# Fitting a minibinder to a histidine-containing phosphotransfer protein

How can a small helical protein cover a surface that mixes charged, polar and greasy side chains? It must fit the nonpolar patches while repaying every polar group for the water it displaces. Here the surface belongs to a histidine-containing phosphotransfer protein from fabids, and the binder has 65 residues.

Target: MVGIDLMHQQRLFVRNLKQQGILDNHFDQVLEIRTIDNPRFVLEVISMFLNDADNCVSELNRLLNEAVVDYTQVVNYCHQLRGSSASIGARLVAVASRELRLATDDMDQHRCLVAFDKLKDEYQNLKNNFNIITQIERTIVANHTRRRNVRP

Starting binder: MSEEEERADEEREAKEDAIMYEVIDEFYSGIKKLTEEGKITSPELRKLIREMWRFAYKLTVLLFR

A model of the two together, with the target as the first chain:
């Protein structure tokens, strides 16, 4: 209905997430790398991140619910998730990952589970929003392919 | 824990965050330059993104323990 292109709609959506602190300016770097010669870049980076983060969250859940917690592995996954989250611009997940890492210092399983609950909430919120960004991006990519194929 | 210890922890944490993000920014600067110059393929670009994540991970291990 409105004449606004999809890239503009996506940037407005991202701007709103940045105002909420869910994303930061590093995600703008991902969007800026998109070129005609790498049209699937944004989709692939988000997919790579979600696959890695899903595994980290799944392993953290398993580890923190064992009778004897392997805190070395918990710390390792916290660092892994913090690094990838910080890099993609997922600020709240990066902060929550660090808070869980700090909670491991006392080896208090309950305190770690409380911090992990916060991390799970932040990650689910991020994941929901990345799914929306991905839906917009898939249409952008589809329109790009049609434009290249239409020309004689 | 005293207020002094909390303040010292916050200052250390801020310094360590700044180091991590400085490295991330340098990676993006290099990636953007290669992309603008047409010197990188899509598979190479994905590999560089993953290497940036690995490097950020190693930095968090070294800095934050």
């Amino acid at each position: 209905m409105v004449g606004i292109d999809l890239m503009h709609q996506q940037r407005l959506f991202v701007r709103n997430l940045k105002q909420q602190g869910i994303l930061d300016n590093h995600f703008d770097q991902v969007l800026e790398i998109r070129t005609i010669d790498n049209p699937r870049f944004v989709l692939e980076v988000i997919s790579m991140f979600l696959n890695d983060a899903d595994n980290c969250v799944s392993e953290l859940n398993r580890l923190l619910n064992e009778a004897v917690v392997d805190y070395t592995q918990v710390v390792n996954y916290c660092h892994q998730l913090r690094g990838s989250s910080a890099s993609i611009g997922a600020r709240l997940v990066a902060v929550a990952s660090r808070e869980l890492r700090l909670a491991t210092d006392d080896m208090d399983q309950h305190r770690c589970l409380v911090a992990f609950d916060k991390l799970k909430d932040e990650y689910q919120n991020l994941k929901n929003n990345f799914n929306i960004i991905t839906q917009i991006e898939r249409t952008i990519v589809a329109n790009h392919t049609r434009r290249r194929n239409v020309r004689p | 824990m005293s207020e002094e210890e909390e303040r010292a922890d916050e200052e250390r944490e801020a310094k360590e965050d700044a180091i991590m993000y400085e490295v991330i920014d340098e990676f993006y600067s290099g990636i953007k330059k290669l992309t603008e110059e047409g010197k990188i393929t899509s598979p190479e670009l994905r590999k560089l993104i993953r290497e940036m994540w690995r490097f950020a991970y190693k930095l968090t291990v070294l800095l934050f323990r």

All structures and binding effects are computed estimates, untested by experiment. Each design mutates the current lead, initially the starting binder, and its mutations carry forward only if it takes over.

## Glu13 to Tyr, Ala56 to His

Binder Glu13 forms a salt bridge with target Arg98, and Ala56 rests against target Gly83. How do Tyr13 and His56 alter the interaction?

The predicted interaction is diminished. Tyr13 trades the bridge for packing on target Leu102, while His56 leaves Gly83 and hydrogen-bonds to target Ser87. Lost charge pairing or added bulk could be responsible.

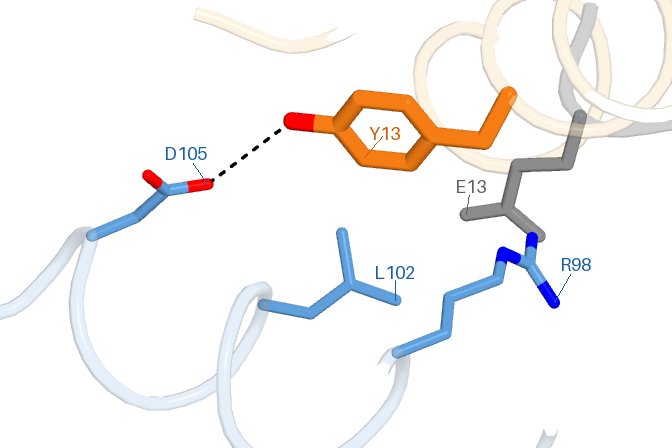
Glu13 to Tyr near Arg98 and Leu102, with old side chains gray, new ones orange and target residues blue. Throughout, dashed lines are the polar contacts of just the one model drawn; some don't hold up in repeat predictions, and the text doesn't count them.

## Ile24 to Ser, Tyr28 to Gln

Binder Ile24 touches target Ala86 and Ser87; Tyr28 covers target His26, Gln29, Val30 and Ile33. Do Ser24 and Gln28 weaken or strengthen association?

They greatly weaken it in the model. Ser24 keeps only Ser87. Gln28 preserves tyrosine's hydrogen bond to the Ser87 backbone but packs only on Gln29. Reduced nonpolar coverage probably hurts.

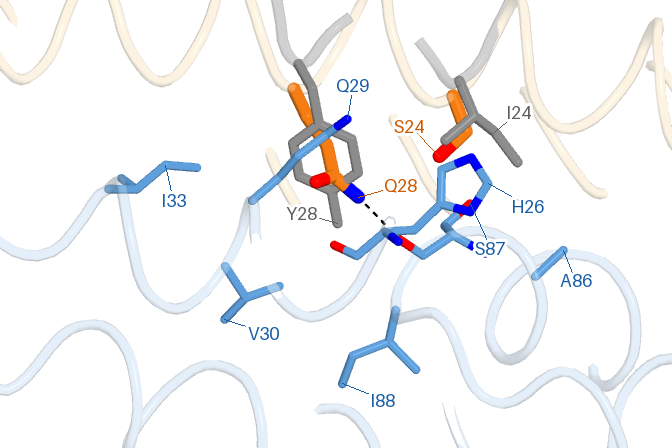
Ile24 to Ser and Tyr28 to Gln beside target Val30, Ile33 and Ser87.

## Ile24 to Thr

What is the net effect of changing only binder Ile24, against target Ala86 and Ser87, to threonine?

A gain in binding is predicted, making this the current lead. Thr24 touches only Ser87, while binder Asp9 and Glu16 pick up target Arg98 and Arg82, respectively. The previous design gained those contacts too, so they alone cannot explain the improvement.

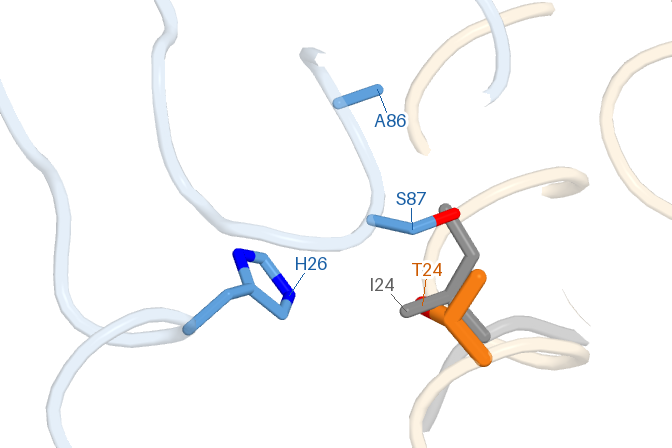
Ile24 to Thr near target Ala86 and Ser87.

## Tyr57 to Phe, Thr60 to Asp

Binder Tyr57 lies against target His79 and Gln80; Thr60 touches target His79 and Arg82. How do Phe57 and Asp60 affect the interaction?

The modeled interaction is diminished. Phe57 adds target Asn76, and Asp60 bridges to Arg82 but loses its packing on His79. Binder Glu16 and Met20 lose contact with Arg82, suggesting that the new bridge competes with existing partners.

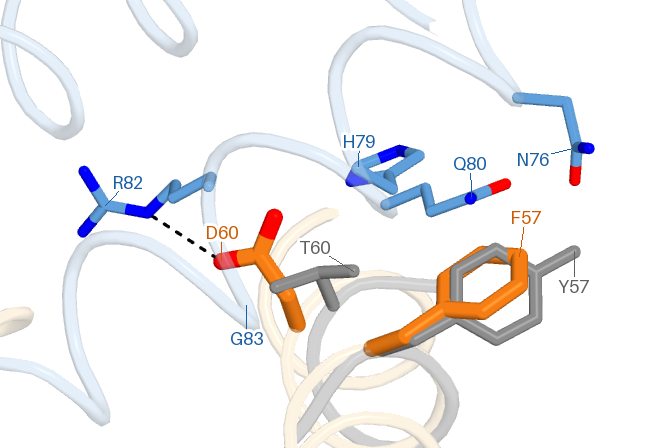
Tyr57 to Phe and Thr60 to Asp around target His79 and Arg82.

## Asp9 to Ala, Ala56 to Glu

Binder Asp9 pairs with target Arg98, near Glu99, and Ala56 touches target Gly83. Do Ala9 and Glu56 weaken or strengthen association?

They sharply weaken predicted association. Ala9 makes no lasting contact, and Glu56 exchanges Gly83 for a hydrogen bond to target Ser87. The missing bridge and a charge in tight quarters are both plausible costs.

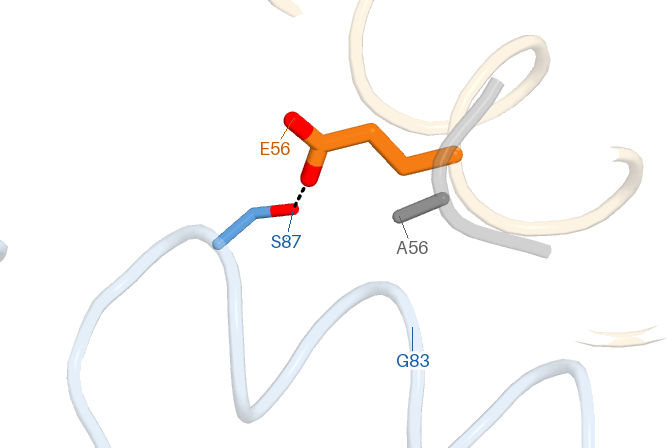
Ala56 to Glu beside target Gly83 and Ser87.

## Ala56 to Asn, Val61 to Lys

Binder Ala56 touches target Gly83, and Val61 touches target His79. What net effect do Asn56 and Lys61 have?

The model shows a gain, and both mutations enter the current lead. Each keeps its packing and adds a hydrogen bond, Asn56 to target Ser87 and Lys61 to target Asn76. Unlike histidine or glutamate, asparagine reaches Ser87 without leaving Gly83, which may matter, though Lys61 could supply the benefit.

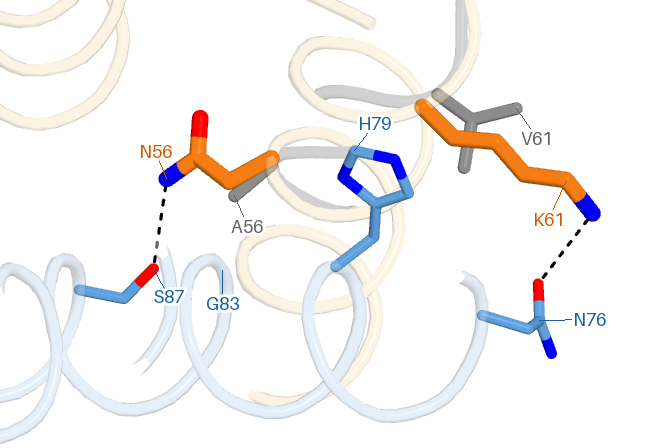
Ala56 to Asn and Val61 to Lys with target Asn76, His79, Gly83 and Ser87.

## Asp25 to Asn

Binder Asp25 hydrogen-bonds to target His26. How does a neutral amide alter the interaction?

The computed interaction is greatly diminished. Asn25 keeps the bond, but binder Asp9 and Glu16 lose salt bridges to target Arg98 and Arg82, respectively. Histidine may prefer a charged partner, though the local contacts do not explain so large a loss.

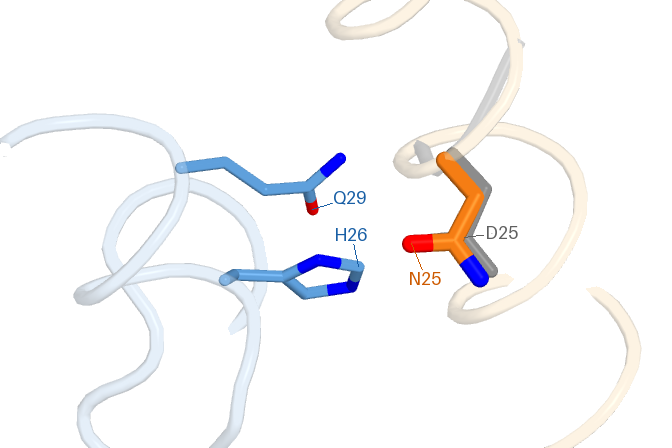
Asp25 to Asn near target His26 and Gln29.

## Asp9 to Glu

Binder Asp9 bridges to target Arg98. Does a longer acid weaken or strengthen association?

It is predicted to do neither, so Asp9 stays. Glu9 keeps the bridge and reaches target Leu102, but binder Glu13 loses its own bridge to Arg98. These changes may cancel.

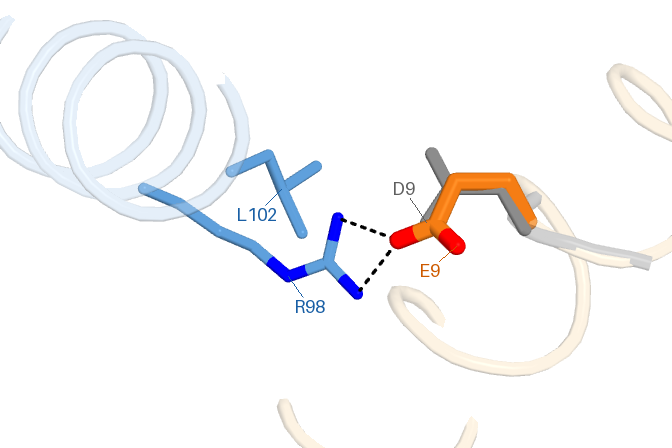
Asp9 to Glu near target Arg98 and Leu102.

## Met1 to Glu, Ile49 to His

Binder Met1 has no stable target contact, whereas Ile49 nestles against target Phe41, Val45 and Met48. What is the net effect of Glu1 and His49?

A large loss is predicted. Glu1 remains unengaged, and His49 retains only Val45. A polar ring on this greasy patch is the likelier cause.

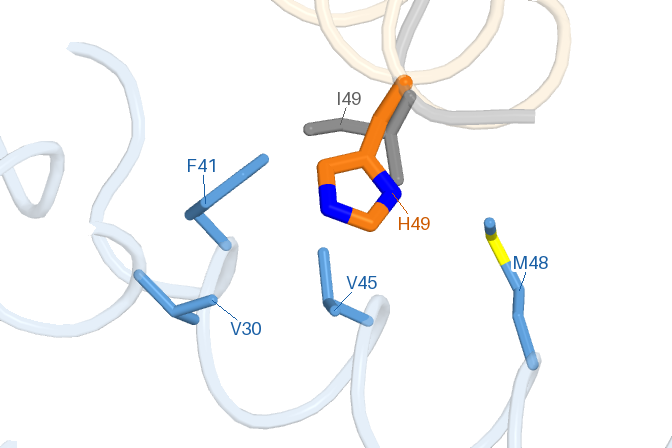
Ile49 to His among target Phe41, Val45 and Met48.

## Asp17 to Glu

Binder Asp17 pairs with target Arg82. How does lengthening it to glutamate alter the interaction?

The modeled interaction is much diminished. Glu17 keeps the bridge, but binder Glu16 loses its bridges to target Arg82 and Arg98, and binder Asp9 loses Arg98. The extra methylene may disrupt this shared network.

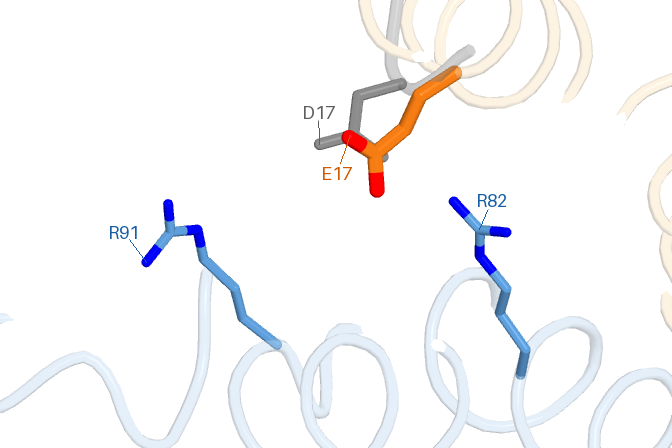
Asp17 to Glu near target Arg82 and Arg91.

## Ser42 to Asn, Arg65 to Trp

Binder Ser42 hydrogen-bonds to target Asn38, and the backbone of terminal Arg65 bonds to target Arg101. Do Asn42 and Trp65 weaken or strengthen association?

They weaken it in the prediction. Asn42 redirects its bond to the target's Asp37 backbone, while Trp65 keeps the Arg101 bond. Binder Ile31 and Thr35 lose their packing, perhaps because that end of the interface shifts.

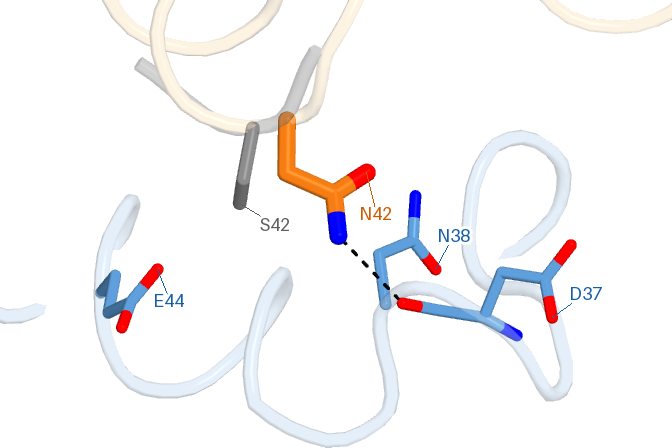
Ser42 to Asn beside target Asp37 and Asn38.

## Ile31 to Phe, Thr35 to Leu

Binder Ile31 touches target Ile33, and binder Thr35 meets the target's own Thr35. What net effect do Phe31 and Leu35 have?

The computed loss is large. Phe31 finds no consistent partner, and Leu35 only grazes those two target residues. Shape seems to matter more here than added hydrophobic bulk.

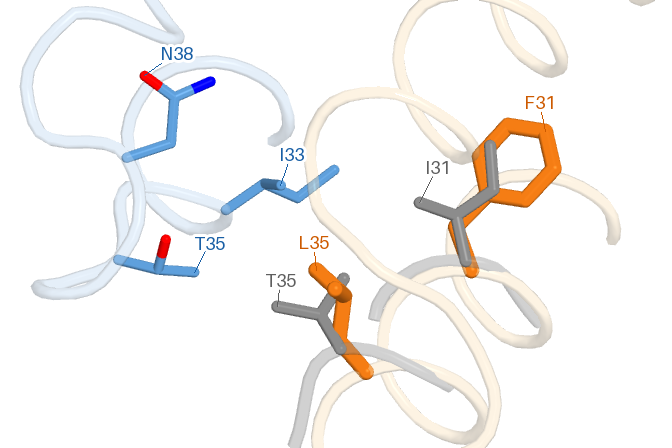
Ile31 to Phe and Thr35 to Leu facing target Ile33 and Thr35.

## Glu16 to Asp

Binder Glu16 bridges both target Arg82 and Arg98. How does shortening it to aspartate alter the interaction?

The predicted interaction is severely diminished. Asp16 holds neither arginine, and binder Asp9 also loses Arg98. The charge is unchanged, so insufficient reach is the likely problem.

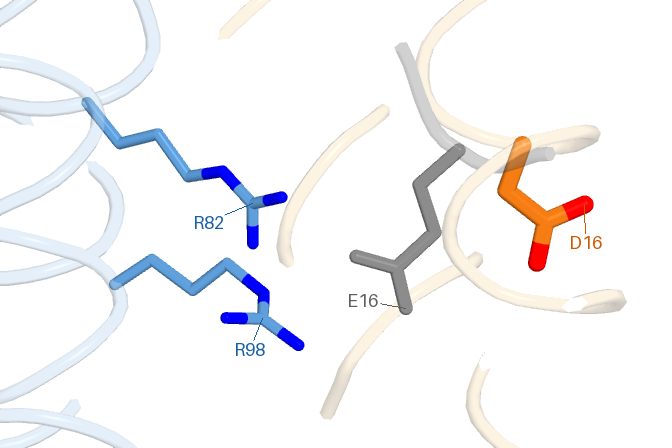
Glu16 to Asp with target Arg82 and Arg98.

## Met20 to Gln, Lys32 to His

Binder Met20 touches target Ala86; Lys32 contacts target Gln29 and Ile33 and bridges to target Glu32. Do Gln20 and His32 weaken or strengthen association?

They weaken modeled association considerably. Gln20 still touches Ala86, and His32 keeps all three neighbors but loses the salt bridge. Binder Asp9 and Glu16 lose their bridges too. Weaker charge pairing or added polarity against Ala86 may be responsible.

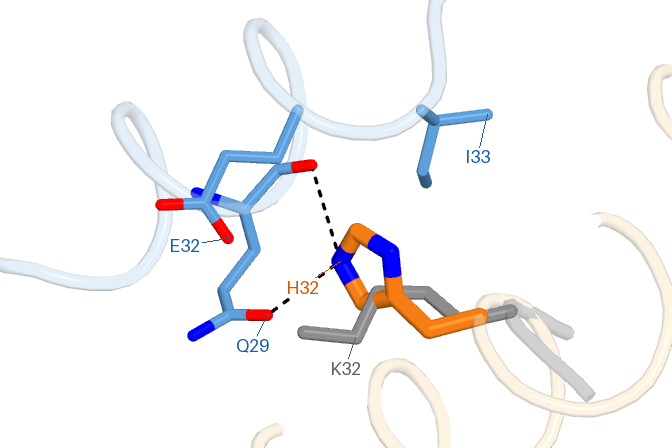
Lys32 to His beside target Gln29, Glu32 and Ile33.

## Tyr21 to Ser, Trp53 to Phe

Binder Tyr21 leans on target His26 and Ala86; Trp53 sits among target Met48, Phe49, Ser84 and Ser87. What is the net effect of Ser21 and Phe53?

A gain is predicted, and both join the current lead. Ser21 hydrogen-bonds to His26, while Phe53 keeps all four neighbors and adds target Ile88. The smaller ring may seat better, but neither mutation is tested alone.

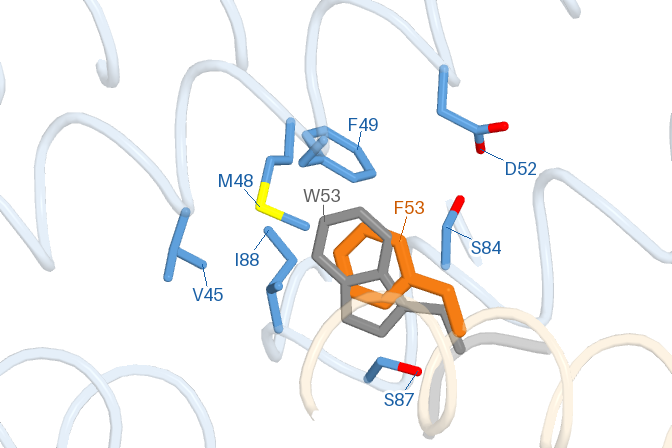
Trp53 to Phe among target Met48, Phe49, Ser87 and Ile88.

## Met20 to Leu

In the current lead, binder Met20 touches target Arg82 and Ala86. How does leucine alter the interaction?

The predicted interaction is essentially unaltered, so Met20 stays. Leu20 keeps only Ala86, but binder Phe64 picks up Arg82, possibly compensating.

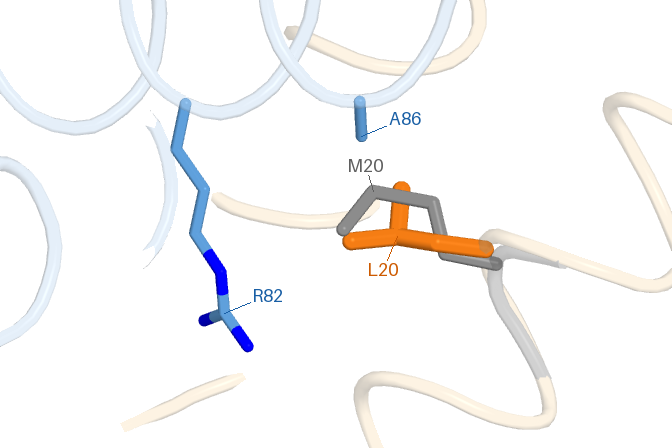
Met20 to Leu near target Arg82 and Ala86.

## Asp17 to Asn

Binder Asp17 still bridges to target Arg82. Does the neutral asparagine weaken or strengthen association?

It does neither appreciably in the model, so Asp17 stays. Asn17 hydrogen-bonds to Arg82 instead. Together with the glutamate result, this suggests that length matters more than charge here.

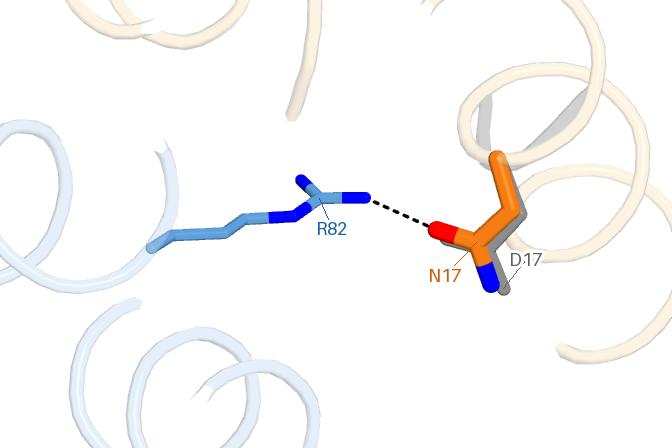
Asp17 to Asn beside target Arg82.

## What the target wants

The best design carries Tyr21 to Ser, Ile24 to Thr, Trp53 to Phe, Ala56 to Asn and Val61 to Lys. It is predicted to bind far better than the starting binder, with a confidently modeled interface.

Final binder: MSEEEERADEEREAKEDAIMSEVTDEFYSGIKKLTEEGKITSPELRKLIREMFRFNYKLTKLLFR

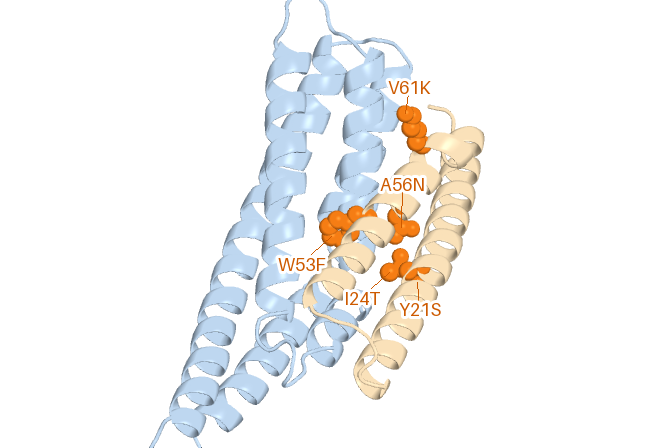
The final complex, with target pale blue, binder pale orange and mutated side chains as orange spheres.

The predictions favor well-fitted nonpolar surfaces on the binder: Tyr28 and Ile31 against the target's Ile33 region, and Ile49 and Phe53 around target Met48. Target Arg82 and Arg98 call for acids with suitable reach, especially binder Glu16. Binder position 17 favors a short aspartate or asparagine, while position 9 accepts either acid and position 20 either methionine or leucine.

Among the binder's other polar residues, the models favor Thr24 by target Ser87 and Asp25 by target His26. Ser21, Asn56 and Lys61 supply hydrogen bonds, though their support, like that for the nonpolar positions 28, 31, 49 and 53, comes from paired mutations.

The predictions argue against shortening Glu16, lengthening Asp17 or neutralizing Asp25. More tentatively, they disfavor polar replacements at 28 and 49, extra bulk at 31 and 35, and histidine or glutamate at 56.